# Designing a minibinder against a YlxR domain-containing protein

A phenylalanine on a helix near the end of the chain marks this site on the target, a YlxR domain-containing protein. The site also takes in neighboring strands and loops, which an 89-residue minibinder faces mainly with three strands of its own.

Target: MKQRKVPLRKCVACHEMMPKKQLIRVVKTPEDEVLIDLTGKKSGRGAYLCGKAACFKLAQKSKALDRALKHSVHPDIYEQLSRDFAAVEEEFLAAQGSVQDE

Starting binder: GVEIDIRIFKRTKNAIFLLIMVQKRSKGGIYFGMAALKIKNKKNYSKKDIKKIKKRIRKKIKKKFKKYSKEHEKALKEAIKELEKELNQ

Structure prediction before any mutation:
Amino acid sequence: MKQRKVPLRKCVACHEMMPKKQLIRVVKTPEDEVLIDLTGKKSGRGAYLCGKAACFKLAQKSKALDRALKHSVHPDIYEQLSRDFAAVEEEFLAAQGSVQDE
Amino acid sequence: GVEIDIRIFKRTKNAIFLLIMVQKRSKGGIYFGMAALKIKNKKNYSKKDIKKIKKRIRKKIKKKFKKYSKEHEKALKEAIKELEKELNQ
Repeated sequence: MKQRKVPLRKCVACHEMMPKKQLIRVVKTPEDEVLIDLTGKKSGRGAYLCGKAACFKLAQKSKALDRALKHSVHPDIYEQLSRDFAAVEEEFLAAQGSVQDE
Repeated sequence: GVEIDIRIFKRTKNAIFLLIMVQKRSKGGIYFGMAALKIKNKKNYSKKDIKKIKKRIRKKIKKKFKKYSKEHEKALKEAIKELEKELNQ
């Protein structure tokens, strides 16, 4: 069965190509705000990060989002993403031991 | 405002794993968070099934963010409509 071709994007931290839906888009809007683009519909320069905690730490250390967006990114955004993705990974790992309806 | 996106992150034979992402813009910055939810993999989801899934997602959001406003409920209703379309494709 042929599947639709999935758009790929490169994580600015680890440089791996992966499906866009597995990445978080951070955007600089025309109003010069830096925020998370959950729907992929916000206008502006965007950068993609994968959801691995190591990638968020690397991006923070290397300022990868700042370079990709050509705009400073507040350290709170980097820290917030790292913490939230670590928590989501933990939830997925806990769920892998049981595949049941909730 | 508040934005909510719900994605099918992983699908197995018996389960679908949902990634719930919430962002709220405020004067002090951007508040972003994520949660995960496992649901049963079905061929068709009834309106009752969708209502139960919505209630579970609402509970997850309340737990993760400690606040839940009318803006959250509006965003959730919109995200659930999109999720229902994806689940019943």

Every structure and outcome here is calculated, and none is measured. Each step makes substitutions in the current lead, the best binder so far, and is judged against it.

## The target's strands and helical face

Step 1. What does a negative charge do on the second strand? Q23E replaces a glutamine that hydrogen-bonds to the backbone of target I36 and lies against I36 and L38.

Result: The substitution is predicted to be harmful, and the starting design stays. No reliable binding arrangement emerges. Glutamate lacks the amide's hydrogen-bond donor and probably sits poorly beside nonpolar residues.

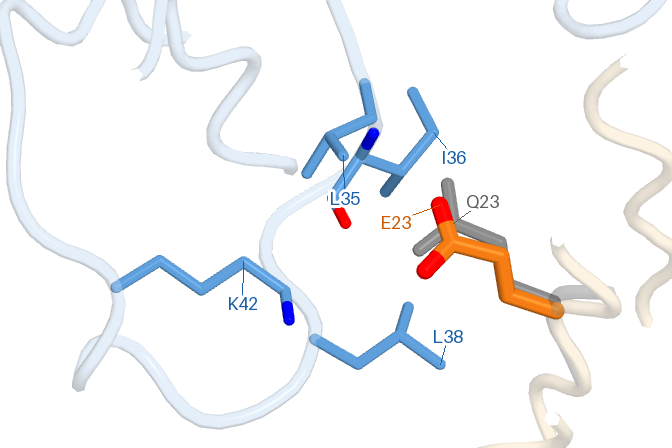
Q23E laid onto the earlier pose near target L35, I36, L38 and K42, with the old side chain gray, the new one orange and target residues blue. In every panel, a dashed line is a polar contact in that particular model; only those that persist from model to model count as bonds in the text.

Step 2. How does a branched side chain fare on the third strand? M34L replaces a methionine resting on target D84, F85 and V88.

Result: The modelled interface improves, making this the current lead. Leucine keeps D84 and F85 and adds a backbone hydrogen bond with D84. Its less flexible shape may settle more readily against the helix.

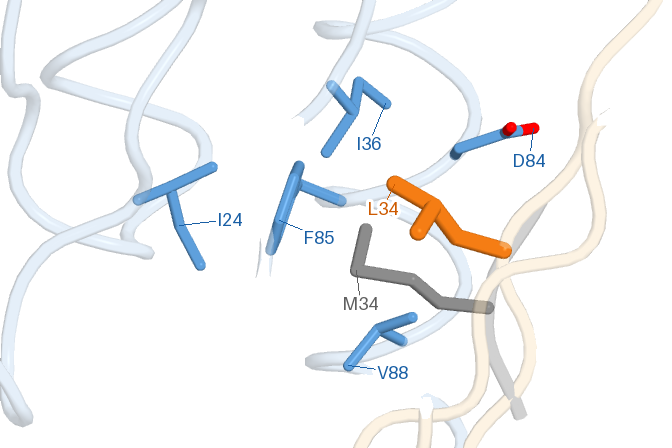
M34L with target I24, I36, D84, F85 and V88.

Step 3. Does the first strand need its aromatic ring? F9M changes a residue that touches target F92.

Result: The calculation favors methionine, which is carried forward. It still touches F92, while binder F17 gains target Q96 and binder M21 gains target I24. Flexibility may help the neighbors settle in this particular design.

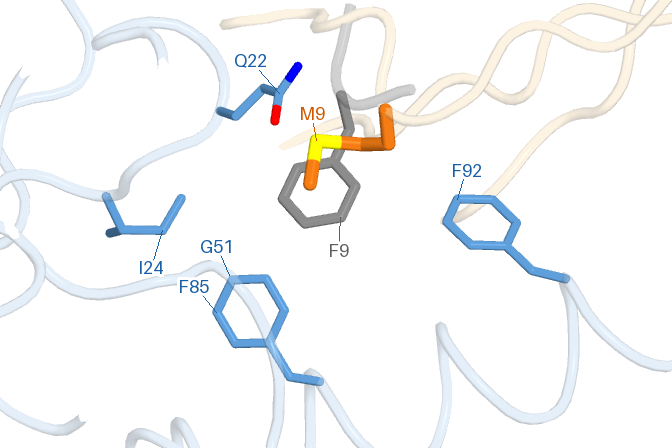
F9M with target Q22, I24, F85 and F92.

Step 4. What happens with a lysine beside a target glutamate? A36K replaces an alanine touching target E91 and F92.

Result: The variant underperforms in silico and is dropped. Lysine forms a salt bridge with E91, but the binder repositions, and both this residue and binder F17 lose target F92. The charge pair apparently cannot repay the lost packing.

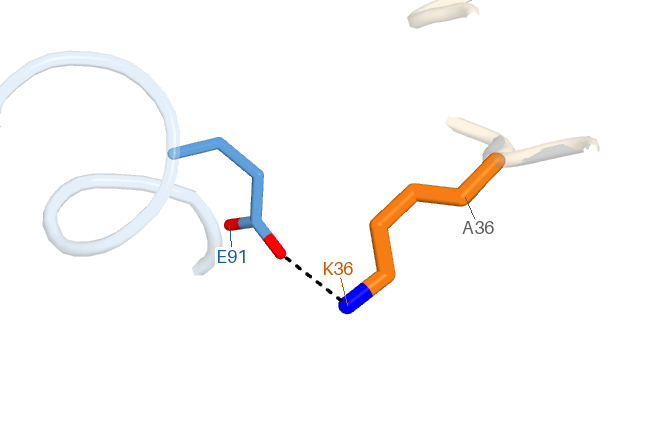
A36K with target E91, the old binder laid onto the new pose.

Step 5. Can methionine stand in for a ring on the second strand? F17M replaces a phenylalanine spanning target F92, A95 and Q96.

Result: The modelled interaction gets weaker, so F17 stays. Methionine reaches only F92, suggesting that a broad ring covers this stretch of helix better.

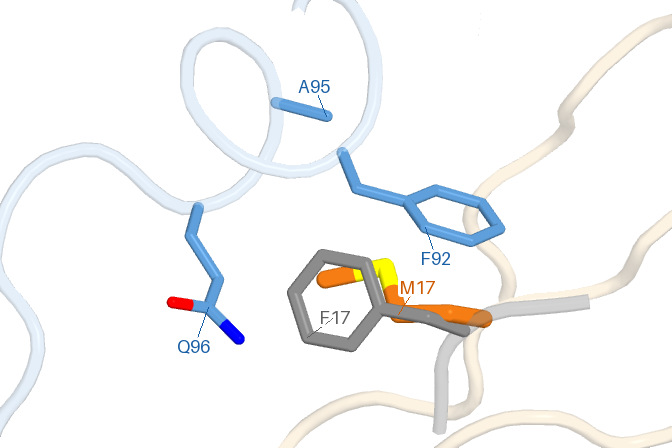
F17M with target F92, A95 and Q96.

## Along the first strand and across the sheet

Step 6. What does proline do in the first strand? R7P replaces an arginine that hydrogen-bonds to the backbone of target K21 and L23.

Result: The modelled interface deteriorates sharply, and R7 stays. Proline touches target L38 but cannot supply those hydrogen bonds. It may also distort the strand.

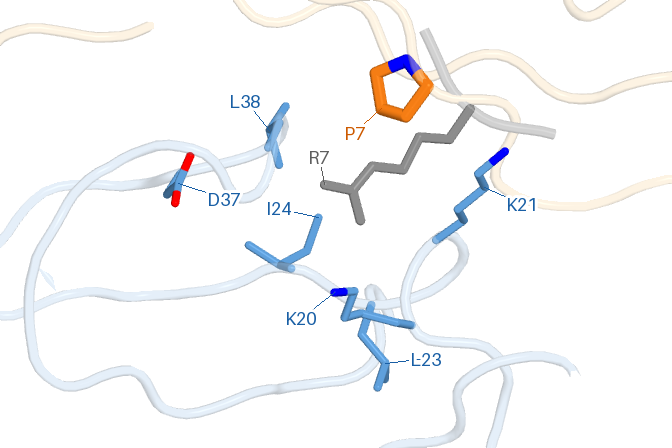
R7P with target K21, L23, I24 and L38.

Step 7. Does charge matter at the rim? K10Q neutralizes a lysine that only grazes target Q96.

Result: The calculation disfavors the substitution, leaving the current lead unchanged. Glutamine grazes Q96 too, so the contacts do not explain the difference.

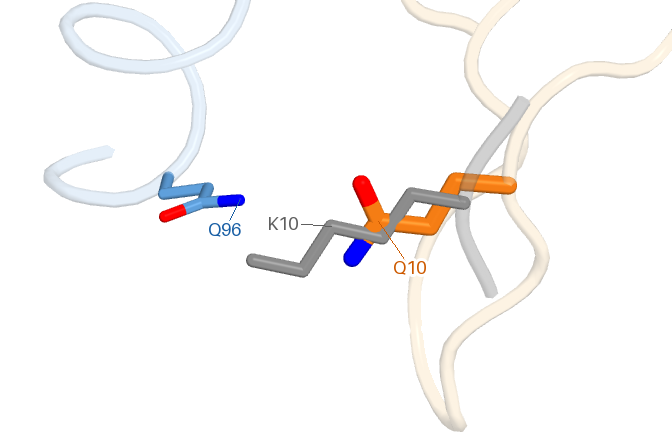
K10Q with target Q96.

Step 8. What does extra bulk do on the third strand? A35W replaces an alanine in marginal contact with target V88.

Result: This is predicted to be harmful and is not kept. Tryptophan merely brushes target V88 and E91, while binder K60 loses its salt bridge to E91 and binder F32 its backbone hydrogen bond with target Q80. The ring seems to disturb neighbors while adding little packing.

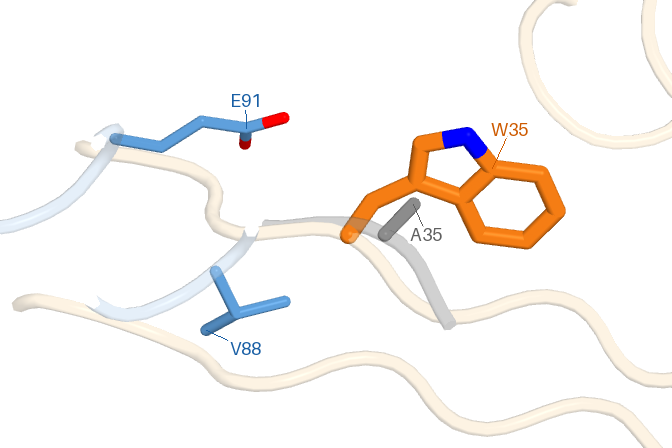
A35W with target V88 and E91.

Step 9. Can a neutral hydrogen-bond donor replace arginine? R7Q alters the residue bonded to the backbone of target K21 and L23.

Result: Glutamine underperforms in silico, so R7 remains. The hydrogen bonds survive, but binder F17, M21 and L34 lose target Q96, I24 and V88, respectively. Arginine's reach or charge may matter along with its bonding.

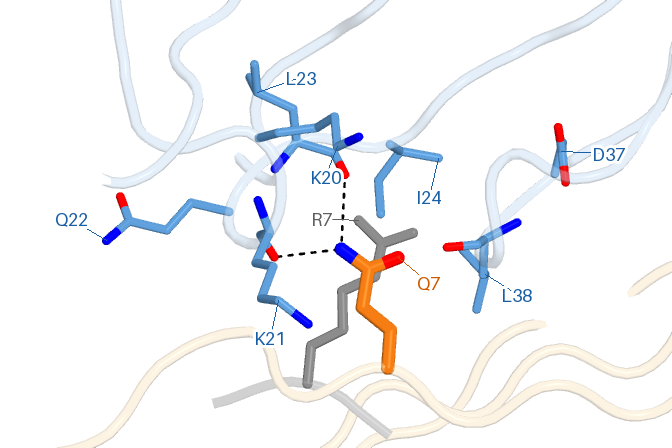
R7Q with target K21, Q22, L23 and L38.

## Around the target's F92

Step 10. How does a larger nonpolar residue suit position 36? A36L replaces the alanine against target E91 and F92.

Result: The modelled interaction gets stronger, and this becomes the current lead. Leucine holds both contacts, probably burying more surface than alanine while preserving the F92 packing that lysine loses.

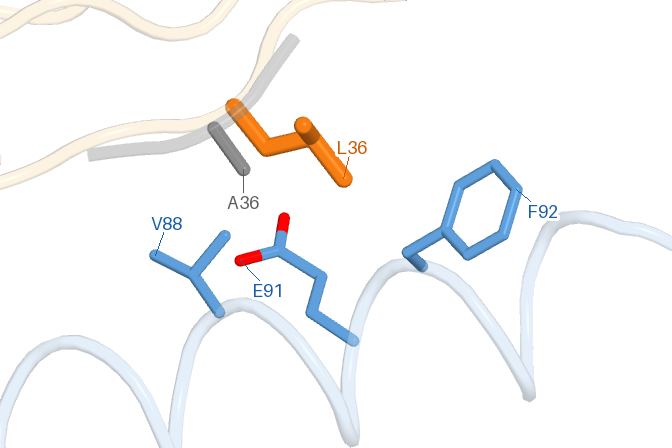
A36L with target V88, E91 and F92.

Step 11. Does the branch point matter? L36I swaps the leucine touching target E91 and F92 for its isomer.

Result: Isoleucine is disfavored by the calculation, so leucine stays. It keeps both contacts and even adds target V88, which leaves the outcome unexplained by contacts. Branching nearer the backbone may fit less comfortably.

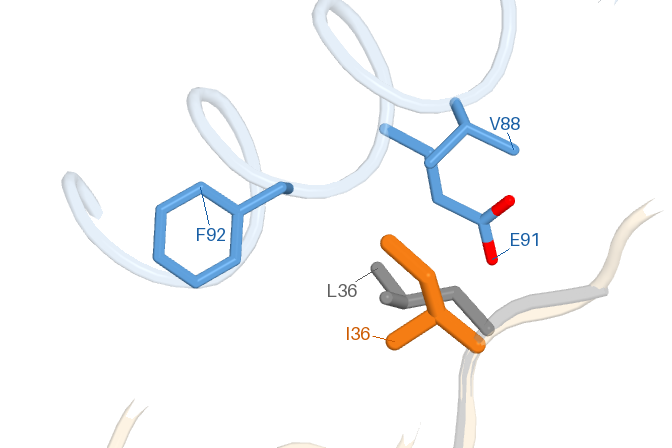
L36I with target V88, E91 and F92.

Step 12. What do F17W and R25I do together? Binder F17 now touches target F92 and A95. Binder R25, also on the second strand, forms a salt bridge with target E33 and leans on target L35.

Result: The pair outperforms the current lead in silico and replaces it. Tryptophan keeps F92 and A95, isoleucine keeps L35 without the salt bridge, and binder L36 gains target V88. Better nonpolar coverage is plausible, but neither substitution can be credited alone.

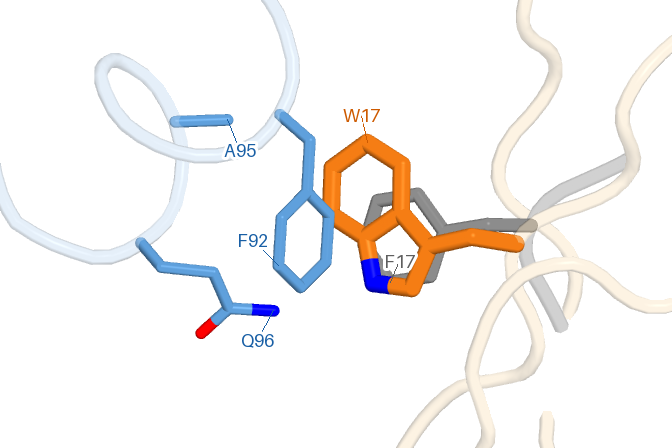
F17W with target F92, A95 and Q96.

Step 13. How does the original ring fare among changed neighbors? M9F replaces a methionine now touching target V88 and F92.

Result: The reversal is predicted to be helpful and is carried forward. Phenylalanine keeps both contacts and adds target E89, while binder T12 gains target F92. Since step 3 favors the opposite swap, the preference probably depends on surrounding residues such as binder W17 and L36.

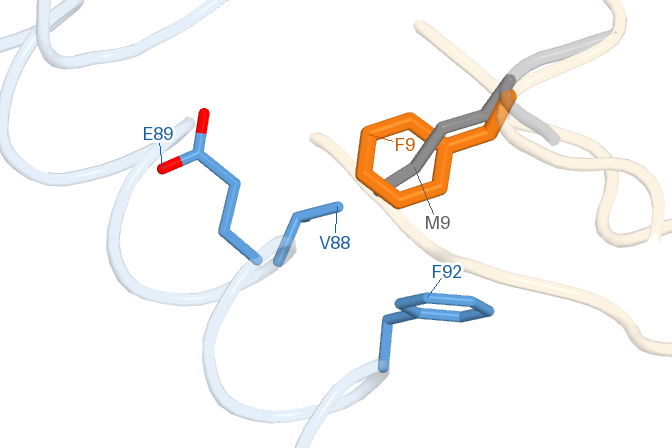
M9F with target V88, E89 and F92.

## The target's loops

Step 14. What follows from removing a charge with mixed neighbors? E3Q replaces a glutamate that forms a salt bridge with target K42 and hydrogen-bonds to target L38 and T39, but lies near the like-charged target D37.

Result: The modelled interface deteriorates, and E3 stays. Glutamine hydrogen-bonds to D37, L38 and T39 but gives up the salt bridge, which seems worth more than relief from repulsion.

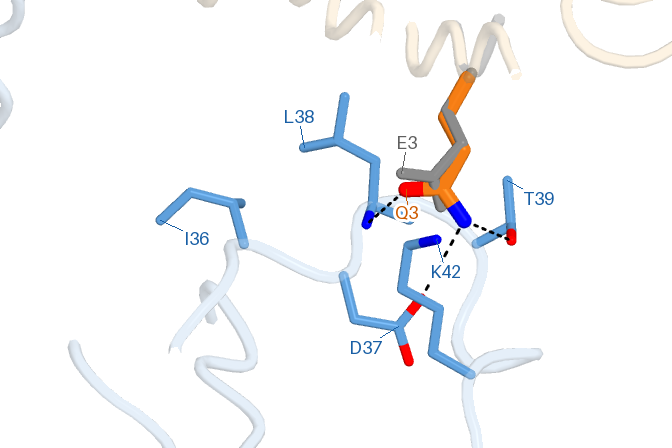
E3Q with target D37, L38, T39 and K42.

Step 15. Can a nonpolar strand former serve at position 7? R7I replaces the arginine bonded to the backbone of target K21 and L23.

Result: The calculation strongly disfavors it, so R7 remains. Isoleucine lies against target L38 and T39, the binder moves, and binder E3 loses L38. As with proline, the missing hydrogen bonds are the likely cause.

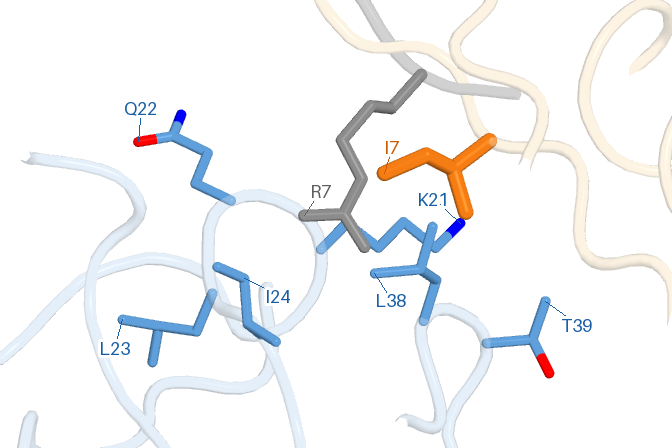
R7I with target K21, L23, L38 and T39.

Step 16. Does side-chain length matter on the binder's second helix? E82D shortens a glutamate that only skims target K21.

Result: The substitution is predicted to be harmless but brings no gain, so the current lead stands. Aspartate makes no lasting target contact, suggesting that this position contributes little.

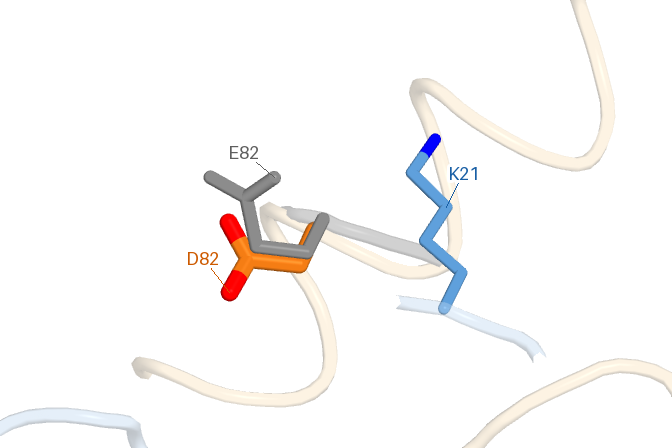
E82D with target K21.

## What this target wants

The best design comes from step 13. It carries F17W, R25I, M34L and A36L, and the calculation favors it by a wide margin over the start, with a confidently modelled interface.

Final binder: GVEIDIRIFKRTKNAIWLLIMVQKISKGGIYFGLALLKIKNKKNYSKKDIKKIKKRIRKKIKKKFKKYSKEHEKALKEAIKELEKELNQ

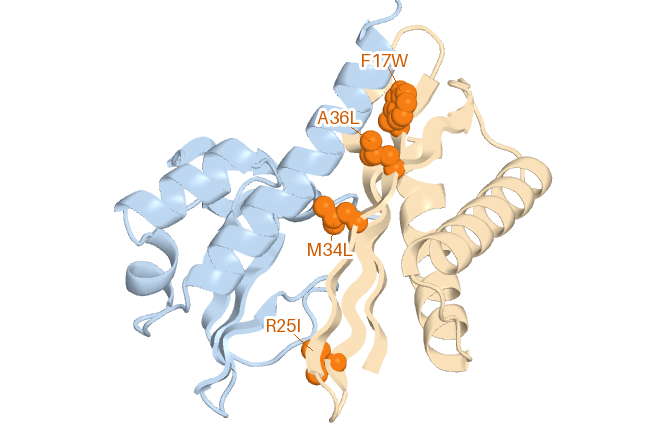
The final complex, with the target pale blue, the binder pale orange and side chains that differ from the start as orange spheres.

The predictions favor nonpolar coverage of the target helix bearing F85, V88 and F92. On the binder, that means leucines at 34 and 36, an aromatic ring at 17 and, with those neighbors in place, phenylalanine at 9. Binder L19, M21, I25 and F32 extend the packing toward target I24, L35, I36 and L38, though their individual contributions are untested.

At the target's loops and strand edge, the predictions favor specific polar partners: binder R7 for the backbone of target K21 and L23, binder Q23 for the backbone of target I36, and binder E3 for target K42.

They disfavor replacing binder R7, especially with a nonpolar residue, as well as glutamate at 23, glutamine at 3 or 10, methionine at 17, tryptophan at 35, and lysine or isoleucine at 36. A new contact or salt bridge does not by itself ensure stronger predicted binding.